The starting design is a nanobody with no settled position on its target, a CpXC domain-containing protein from Acidobacteriota. Every structure and outcome here is computed, and the verdicts describe predicted interface quality that no experiment has tested.

Target sequence: MALDERDFFISRNDTRSDRLTCPRCKRVNEYQMRWVVRTRKDRIPPGADERDRALFAKLRDYMIRVDDSVTCKTCGKKFDIPSQHSLVFLQT

Starting nanobody: QVQLVESGGGLVQPGGSLRLSCAASGFTLGGFQFNWYRQVPGQGLEWVTSISRSGSTYYADSVKGRFTVSRDNPKSTVSLQMNSLKPEDTGVYYCMAIETSEDLLPHWGQGTQVTVSS

Backbone model:
Amino acid sequence: MALDERDFFISRNDTRSDRLTCPRCKRVNEYQMRWVVRTRKDRIPPGADERDRALFAKLRDYMIRVDDSVTCKTCGKKFDIPSQHSLVFLQT
Amino acid sequence: QVQLVESGGGLVQPGGSLRLSCAASGFTLGGFQFNWYRQVPGQGLEWVTSISRSGSTYYADSVKGRFTVSRDNPKSTVSLQMNSLKPEDTGVYYCMAIETSEDLLPHWGQGTQVTVSS
């Protein structure tokens, strides 16, 4: 691999609201979640080798959540965000 | 560079069990969140389970009660115990790691095939 996988994407920040249930107090509160949206570039960057080109052809757009925990707005318990929300493939 | 290698796949009868392993190398920092995904024939990637840096576990509804994820941080391994396997569990299972203190790049393994067939 001559290139880093990060070089294949355009990244932008995105903030999304999410409602989460606290595992301690059971209150549902709304939290602002930070995401990075990664869109595959239209063209592979210069300096790519054969392995880079093979990988680039398979890549999909995705978004990935920056935060992995929140602090409950009601009781103050810090809890992990369910990981099914941590990486989401986007429609191409 | 972080590298992930899955192992433990194979052919098993319905109702059987398999234990998948994900060996991680190239770590220079603390804990990662680990995930298992599966590529089901004819479908996209399906999330199966996650284990947080603190050890909290989460499961897709289709595998709850049958699958157990665990981690051994000193050995840099994550395991997926799969019990009561069904034909619909057939697929290529991928380990994926995220470290939220880095560039948030998902690191994928190459996958291990699980086939559940009578």

Residues are numbered sequentially along each chain, without an antibody numbering scheme. Each candidate is made from the best design so far, called the parent, and compared with it.

The first candidate carries S50R in the binder's CDR2, replacing a small serine that has no assignable partner. The predicted effect is neutral. The long, positive arginine leaves the placement just as uncertain, and the starting design remains the parent.

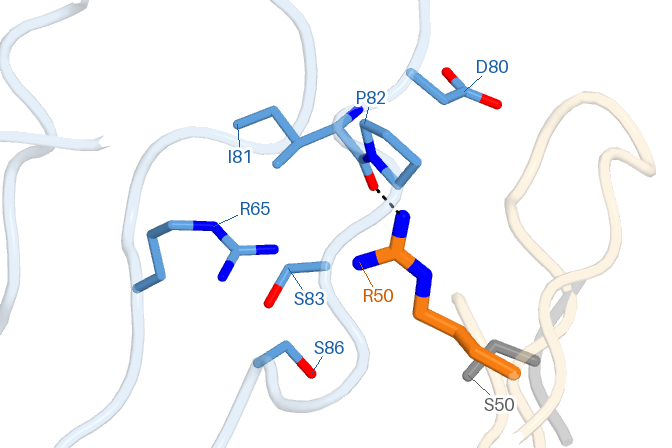
S50R is shown with target R65, D80, P82 and S83, with the old side chain in gray, the new one in orange and the target's residues in blue. Each close-up shows one of several predicted models, with close polar atoms joined by dashes; some don't hold up in repeat predictions, and the text doesn't count them.

I98V and L105N come together in CDR3, shortening one hydrophobic side chain and making another polar. Neither original residue has dependable contacts. The predicted effect is again neutral, and the pair is dropped. Binder V98 does rest against target I64, while N105 hydrogen-bonds to target D4 and leans on R6, but these contacts bring no evident advantage.

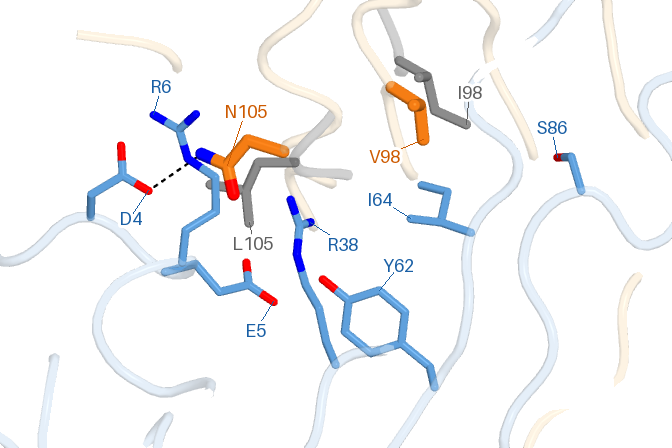
I98V and L105N are shown with target D4, R6 and I64.

Another CDR3 pair, M96L and P106W, replaces a methionine and a proline whose positions against the target are undefined. This candidate is predicted to fare about as well as the parent, which stays. Even with the broad tryptophan ring available for packing, no definite binding arrangement emerges.

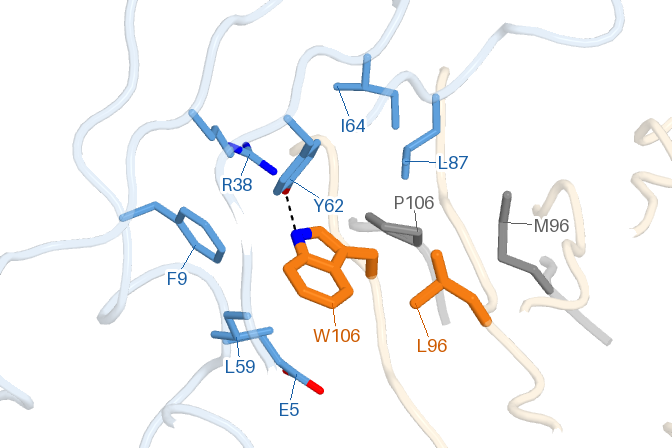
M96L and P106W are shown with target Y62, I64 and L87.

R53K exchanges one positive side chain for another in CDR2, where the arginine has no established partner. The predicted effect is negligible, and the mutation is set aside. With the charge preserved, the nanobody is still not reliably docked.

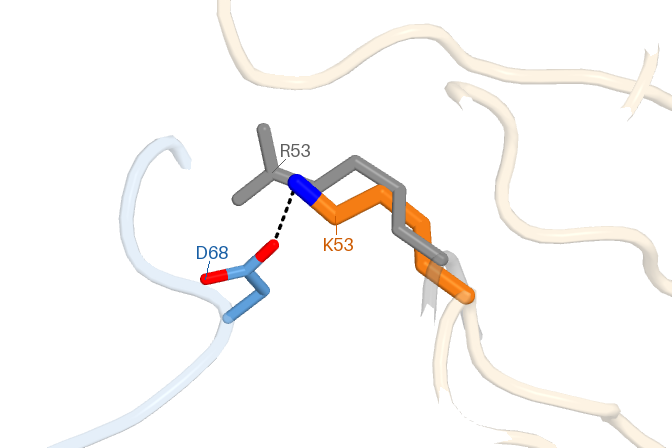
R53K is shown with target D68.

I98M and D103N give CDR3 a more flexible hydrophobic side chain and remove a negative charge, again at positions with no known contacts. The predicted effect is neutral, so the parent is unchanged. Binder M98 lies against target I64 and S86, and N103 hydrogen-bonds to target R6 and makes a backbone hydrogen bond with R38. The contacts do not explain the lack of gain.

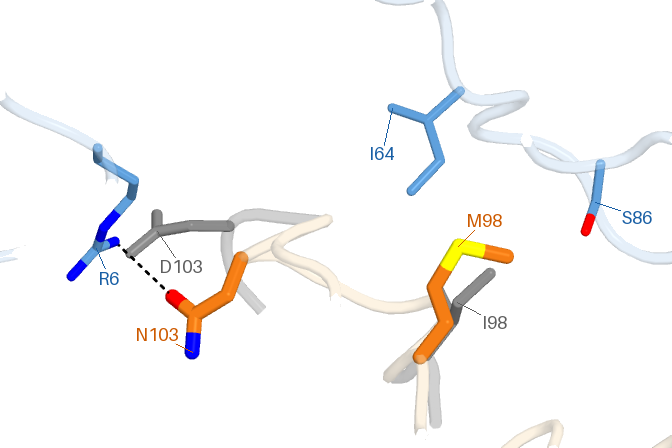
I98M and D103N are shown with target R6, I64 and S86.

L105R puts a positive charge in place of a CDR3 leucine that cannot yet be located on the target. The prediction hardly moves. The docking stays unresolved, and the leucine is retained.

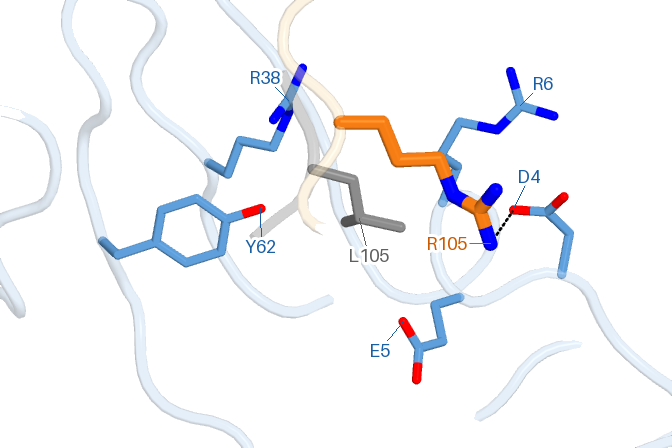
L105R is shown with target D4, E5, R6 and R38.

I98K replaces the branched isoleucine in CDR3, still without a firm partner, with lysine. The predicted effect is strongly positive, and this candidate becomes the parent. Binder K98 packs against target I64 and S86 and hydrogen-bonds to the backbone of R65 and V66. Lysine probably suits the site because its hydrocarbon stem can cover a nonpolar surface while its amino group reaches backbone carbonyls. Valine and methionine, each tried with a second mutation, offered the packing without that polar tip.

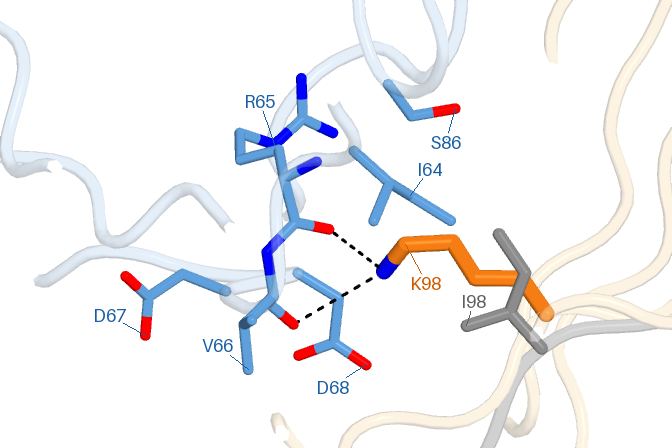
I98K is shown with target I64, R65, V66 and S86.

K98S shortens the same side chain, which in the parent lies along target I64 and S86 and bonds to the R65 and V66 backbone. Here the predicted effect is strongly negative, and lysine stays. Serine only grazes target I64. Although it can donate a hydrogen bond, it appears too short to reach the backbone or cover much surface.

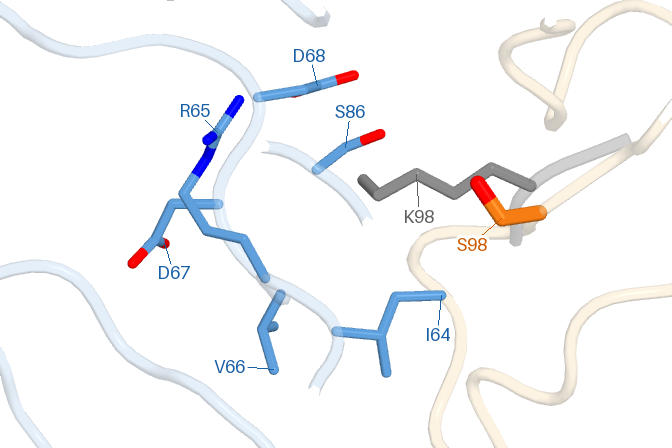
K98S is shown with target I64, R65, V66 and S86.

K98R offers a different long, positive side chain for the lysine's packing and backbone bonds. The predicted effect is negative, and the candidate is discarded. Arginine keeps the contact with target I64 and the bond to the R65 backbone, but loses those with S86 and V66. Its wide, flat guanidinium group may fit less well than a compact amino group, suggesting that shape matters as well as charge.

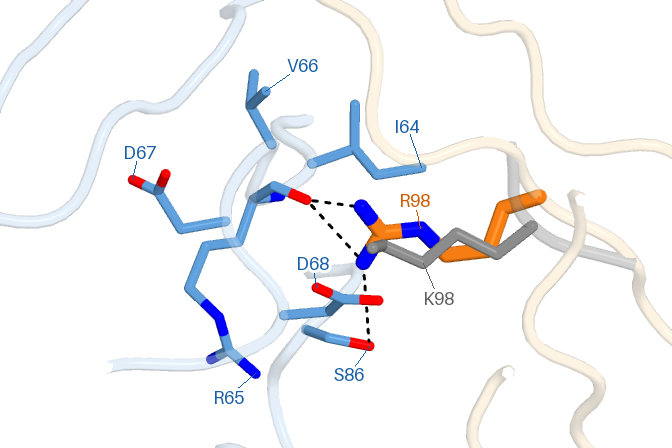
K98R is shown with target I64, R65, V66 and S86.

S54Q in CDR2 is combined with P106K in CDR3. In the parent, the serine brushes target D80, and the proline sits on a hydrophobic patch formed by target Y62, I64 and L87. Together the mutations have a negative predicted effect and are not kept. Binder Q54 finds no lasting partner, while K106 forms a salt bridge with target E5 and keeps Y62 and L87, but leaves I64. Elsewhere, binder Q33 gains packing on target S83, and binder L104 on target V36. Poorer coverage of the patch may outweigh these additions, though either mutation could be responsible.

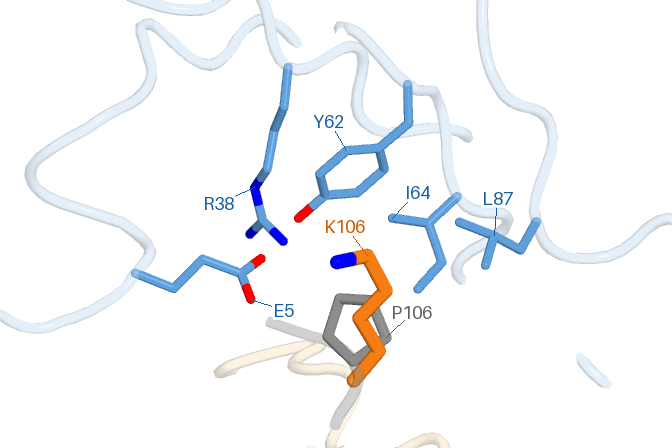
P106K is shown with target E5, Y62, I64 and L87.

K98P puts a ring in place of the lysine that spans target I64, S86 and the backbone of R65 and V66. A large negative effect is predicted, and the parent stands. The nanobody no longer has a well-defined position. Proline has neither the reach nor the hydrogen-bond donor of lysine, and it may also distort the base of CDR3.

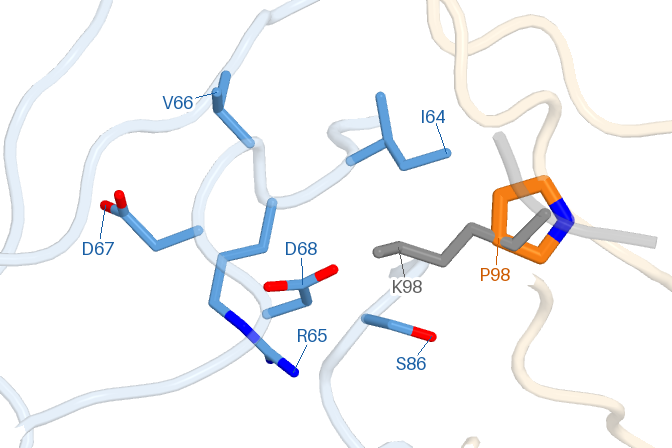
K98P is shown with target I64, R65, V66 and S86.

P106F places an aromatic side chain where the binder's proline meets target Y62, I64 and L87. The predicted effect is strongly negative, so proline stays. No reliable docking survives, leaving no contacts to interpret. Phenylalanine may be too bulky for the space, or the loop may need the backbone restraint of proline.

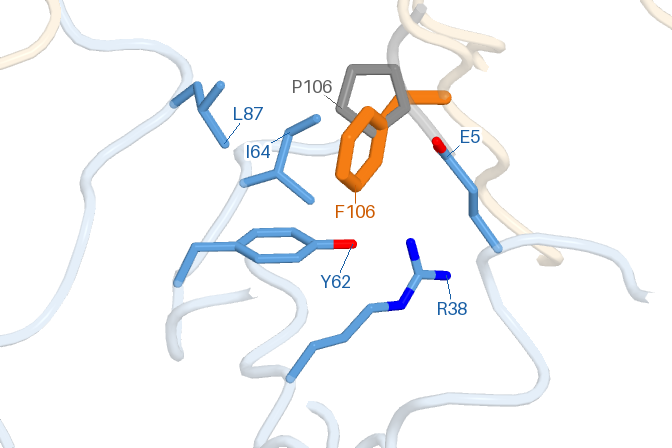
P106F is shown with target Y62, I64 and L87.

The next candidate pairs E102D with L105R. Binder E102 rests on target V36 and V66 and has a backbone hydrogen bond with R38, while binder L105 lies against target E5, R6 and R38. For this pair the predicted effect is negative, and neither is adopted. The shorter D102 has no persistent contact, and R105 still touches target R6 but brings a like charge close to it. Lost packing and repulsion are both plausible causes, and their shares cannot be separated.

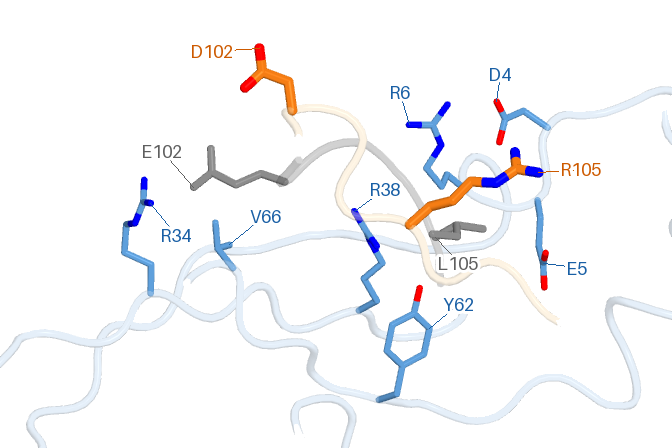
E102D and L105R are shown with target R6, R34, R38 and V66.

K98I and P106R restore the original isoleucine and introduce an arginine. They replace the lysine bonded to the target's R65 and V66 backbone and the proline seated on Y62, I64 and L87. The predicted effect is large and negative, and the parent is retained. The docking becomes indeterminate again. Losing the lysine could account for this alone, since the starting design behaves similarly, so little can be concluded about the arginine.

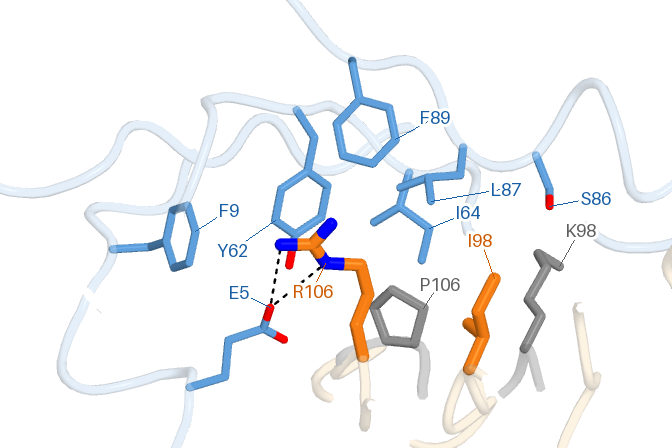
K98I and P106R are shown with target Y62, I64, S86 and L87.

P106L tries an aliphatic side chain in place of the proline on target Y62, I64 and L87. Its predicted effect is negative, and it is not carried forward. Leucine touches the same residues, but binder M96 loses its packing on target L87, and binder K98 loses its packing on target S86. The larger, less constrained residue seems to hold its own place at the expense of its neighbors.

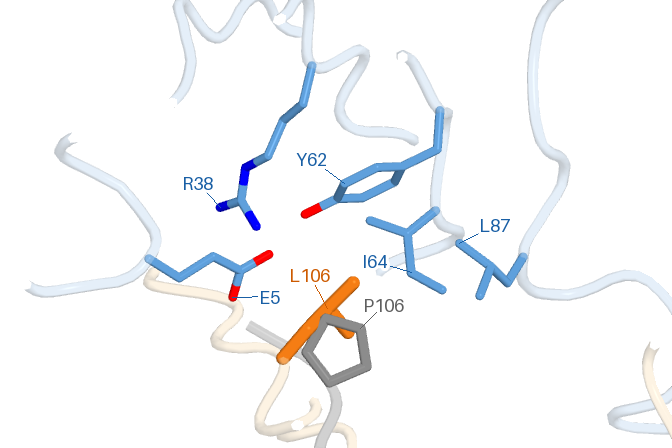
P106L is shown with target Y62, I64 and L87.

E102T and L104P alter the middle of CDR3. The glutamate packs on target V36 and V66 and makes a backbone hydrogen bond with R38, whereas the leucine only skims target R6 and R38. The predicted effect is positive, and both mutations pass into the new parent. Binder T102 lightly touches target R34, V36 and V66, while P104 now makes the backbone bond with R38 and packs on I64 and V66. Binder D103 gains a backbone hydrogen bond with target R6 and a salt bridge with R38. Binder K98 gains a salt bridge with target D68 as binder R53 loses its own to that residue. The loop appears to settle into a better fit, perhaps stiffened by the proline, but neither mutation is tested alone.

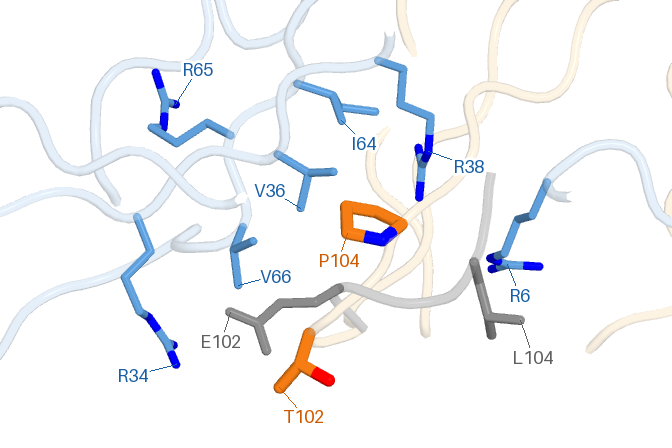
E102T and L104P are shown with target V36, R38, I64 and V66.

D103E and P106A lengthen an acid and trim a ring. Binder D103 forms salt bridges with target R6 and R38 and a backbone hydrogen bond with R6, while binder P106 covers target Y62, I64 and L87. The pair has a negative predicted effect and is dropped. E103 keeps the backbone bond but loses the salt bridges, and A106 makes only glancing contact with target E5, Y62, I64 and L87. Binder L105 also loses its packing on target E5. Glutamate may misplace the charge and alanine may underfill the patch, and either could explain the decline.

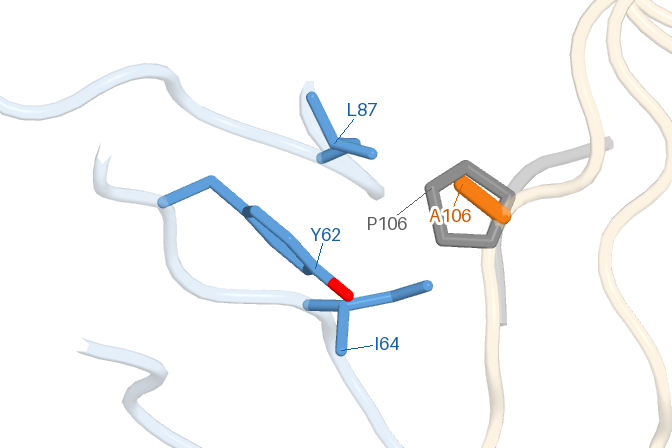
P106A is shown with target Y62, I64 and L87.

Y58W enlarges an aromatic residue in CDR2 that lies on target P82 and S83. The predicted effect is positive, and the candidate becomes the parent. Tryptophan keeps those contacts and extends to target D80 and I81. Its broader ring system probably covers this stretch of the target more completely.

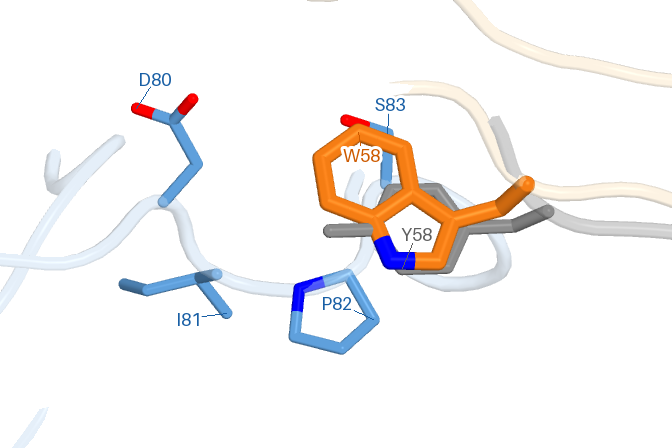
Y58W is shown with target D80, I81, P82 and S83.

This design, carrying Y58W, I98K, E102T and L104P, is the best overall. Its modelled interface is well defined and is predicted to be far better than that of the starting design.

Final nanobody: QVQLVESGGGLVQPGGSLRLSCAASGFTLGGFQFNWYRQVPGQGLEWVTSISRSGSTWYADSVKGRFTVSRDNPKSTVSLQMNSLKPEDTGVYYCMAKETSTDPLPHWGQGTQVTVSS

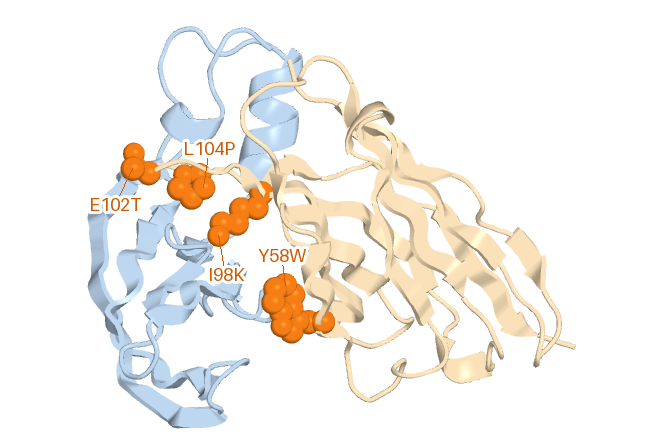
The whole final complex is shown with the target in pale blue, the binder in pale orange and the side chains that differ from the start as orange spheres.

The predictions favor, above all, a lysine at binder position 98, which in the final model lies on target I64, hydrogen-bonds to the R65 backbone and pairs with D68. They also favor compact prolines at binder positions 104 and 106, the former on target I64 and V66, as introduced together with T102, and the latter on Y62, I64 and L87. Binder M96 and framework W108 extend this hydrophobic contact over target L87, with W108 also reaching F89. The target's arginines are met by acids, binder D103 pairing with R6 and R38 and binder E99 with R6, while binder L105 packs against target E5 and R6.

Along target D80 to Q84, the predictions favor a broad aromatic ring at binder position 58. Around it, binder S52, S54 and S56 hydrogen-bond to target D80, binder Q33 bonds to target S83, and framework W47 rests on target Q84, although the contributions of these residues are not tested separately.

The predictions weigh against short or purely hydrophobic side chains at binder position 98, where even arginine falls short, and against leucine or phenylalanine at binder position 106. More tentatively, because the evidence comes from paired mutations, they disfavor lysine or alanine at 106, a longer acid at 103 and a positive charge at 105 beside target R6.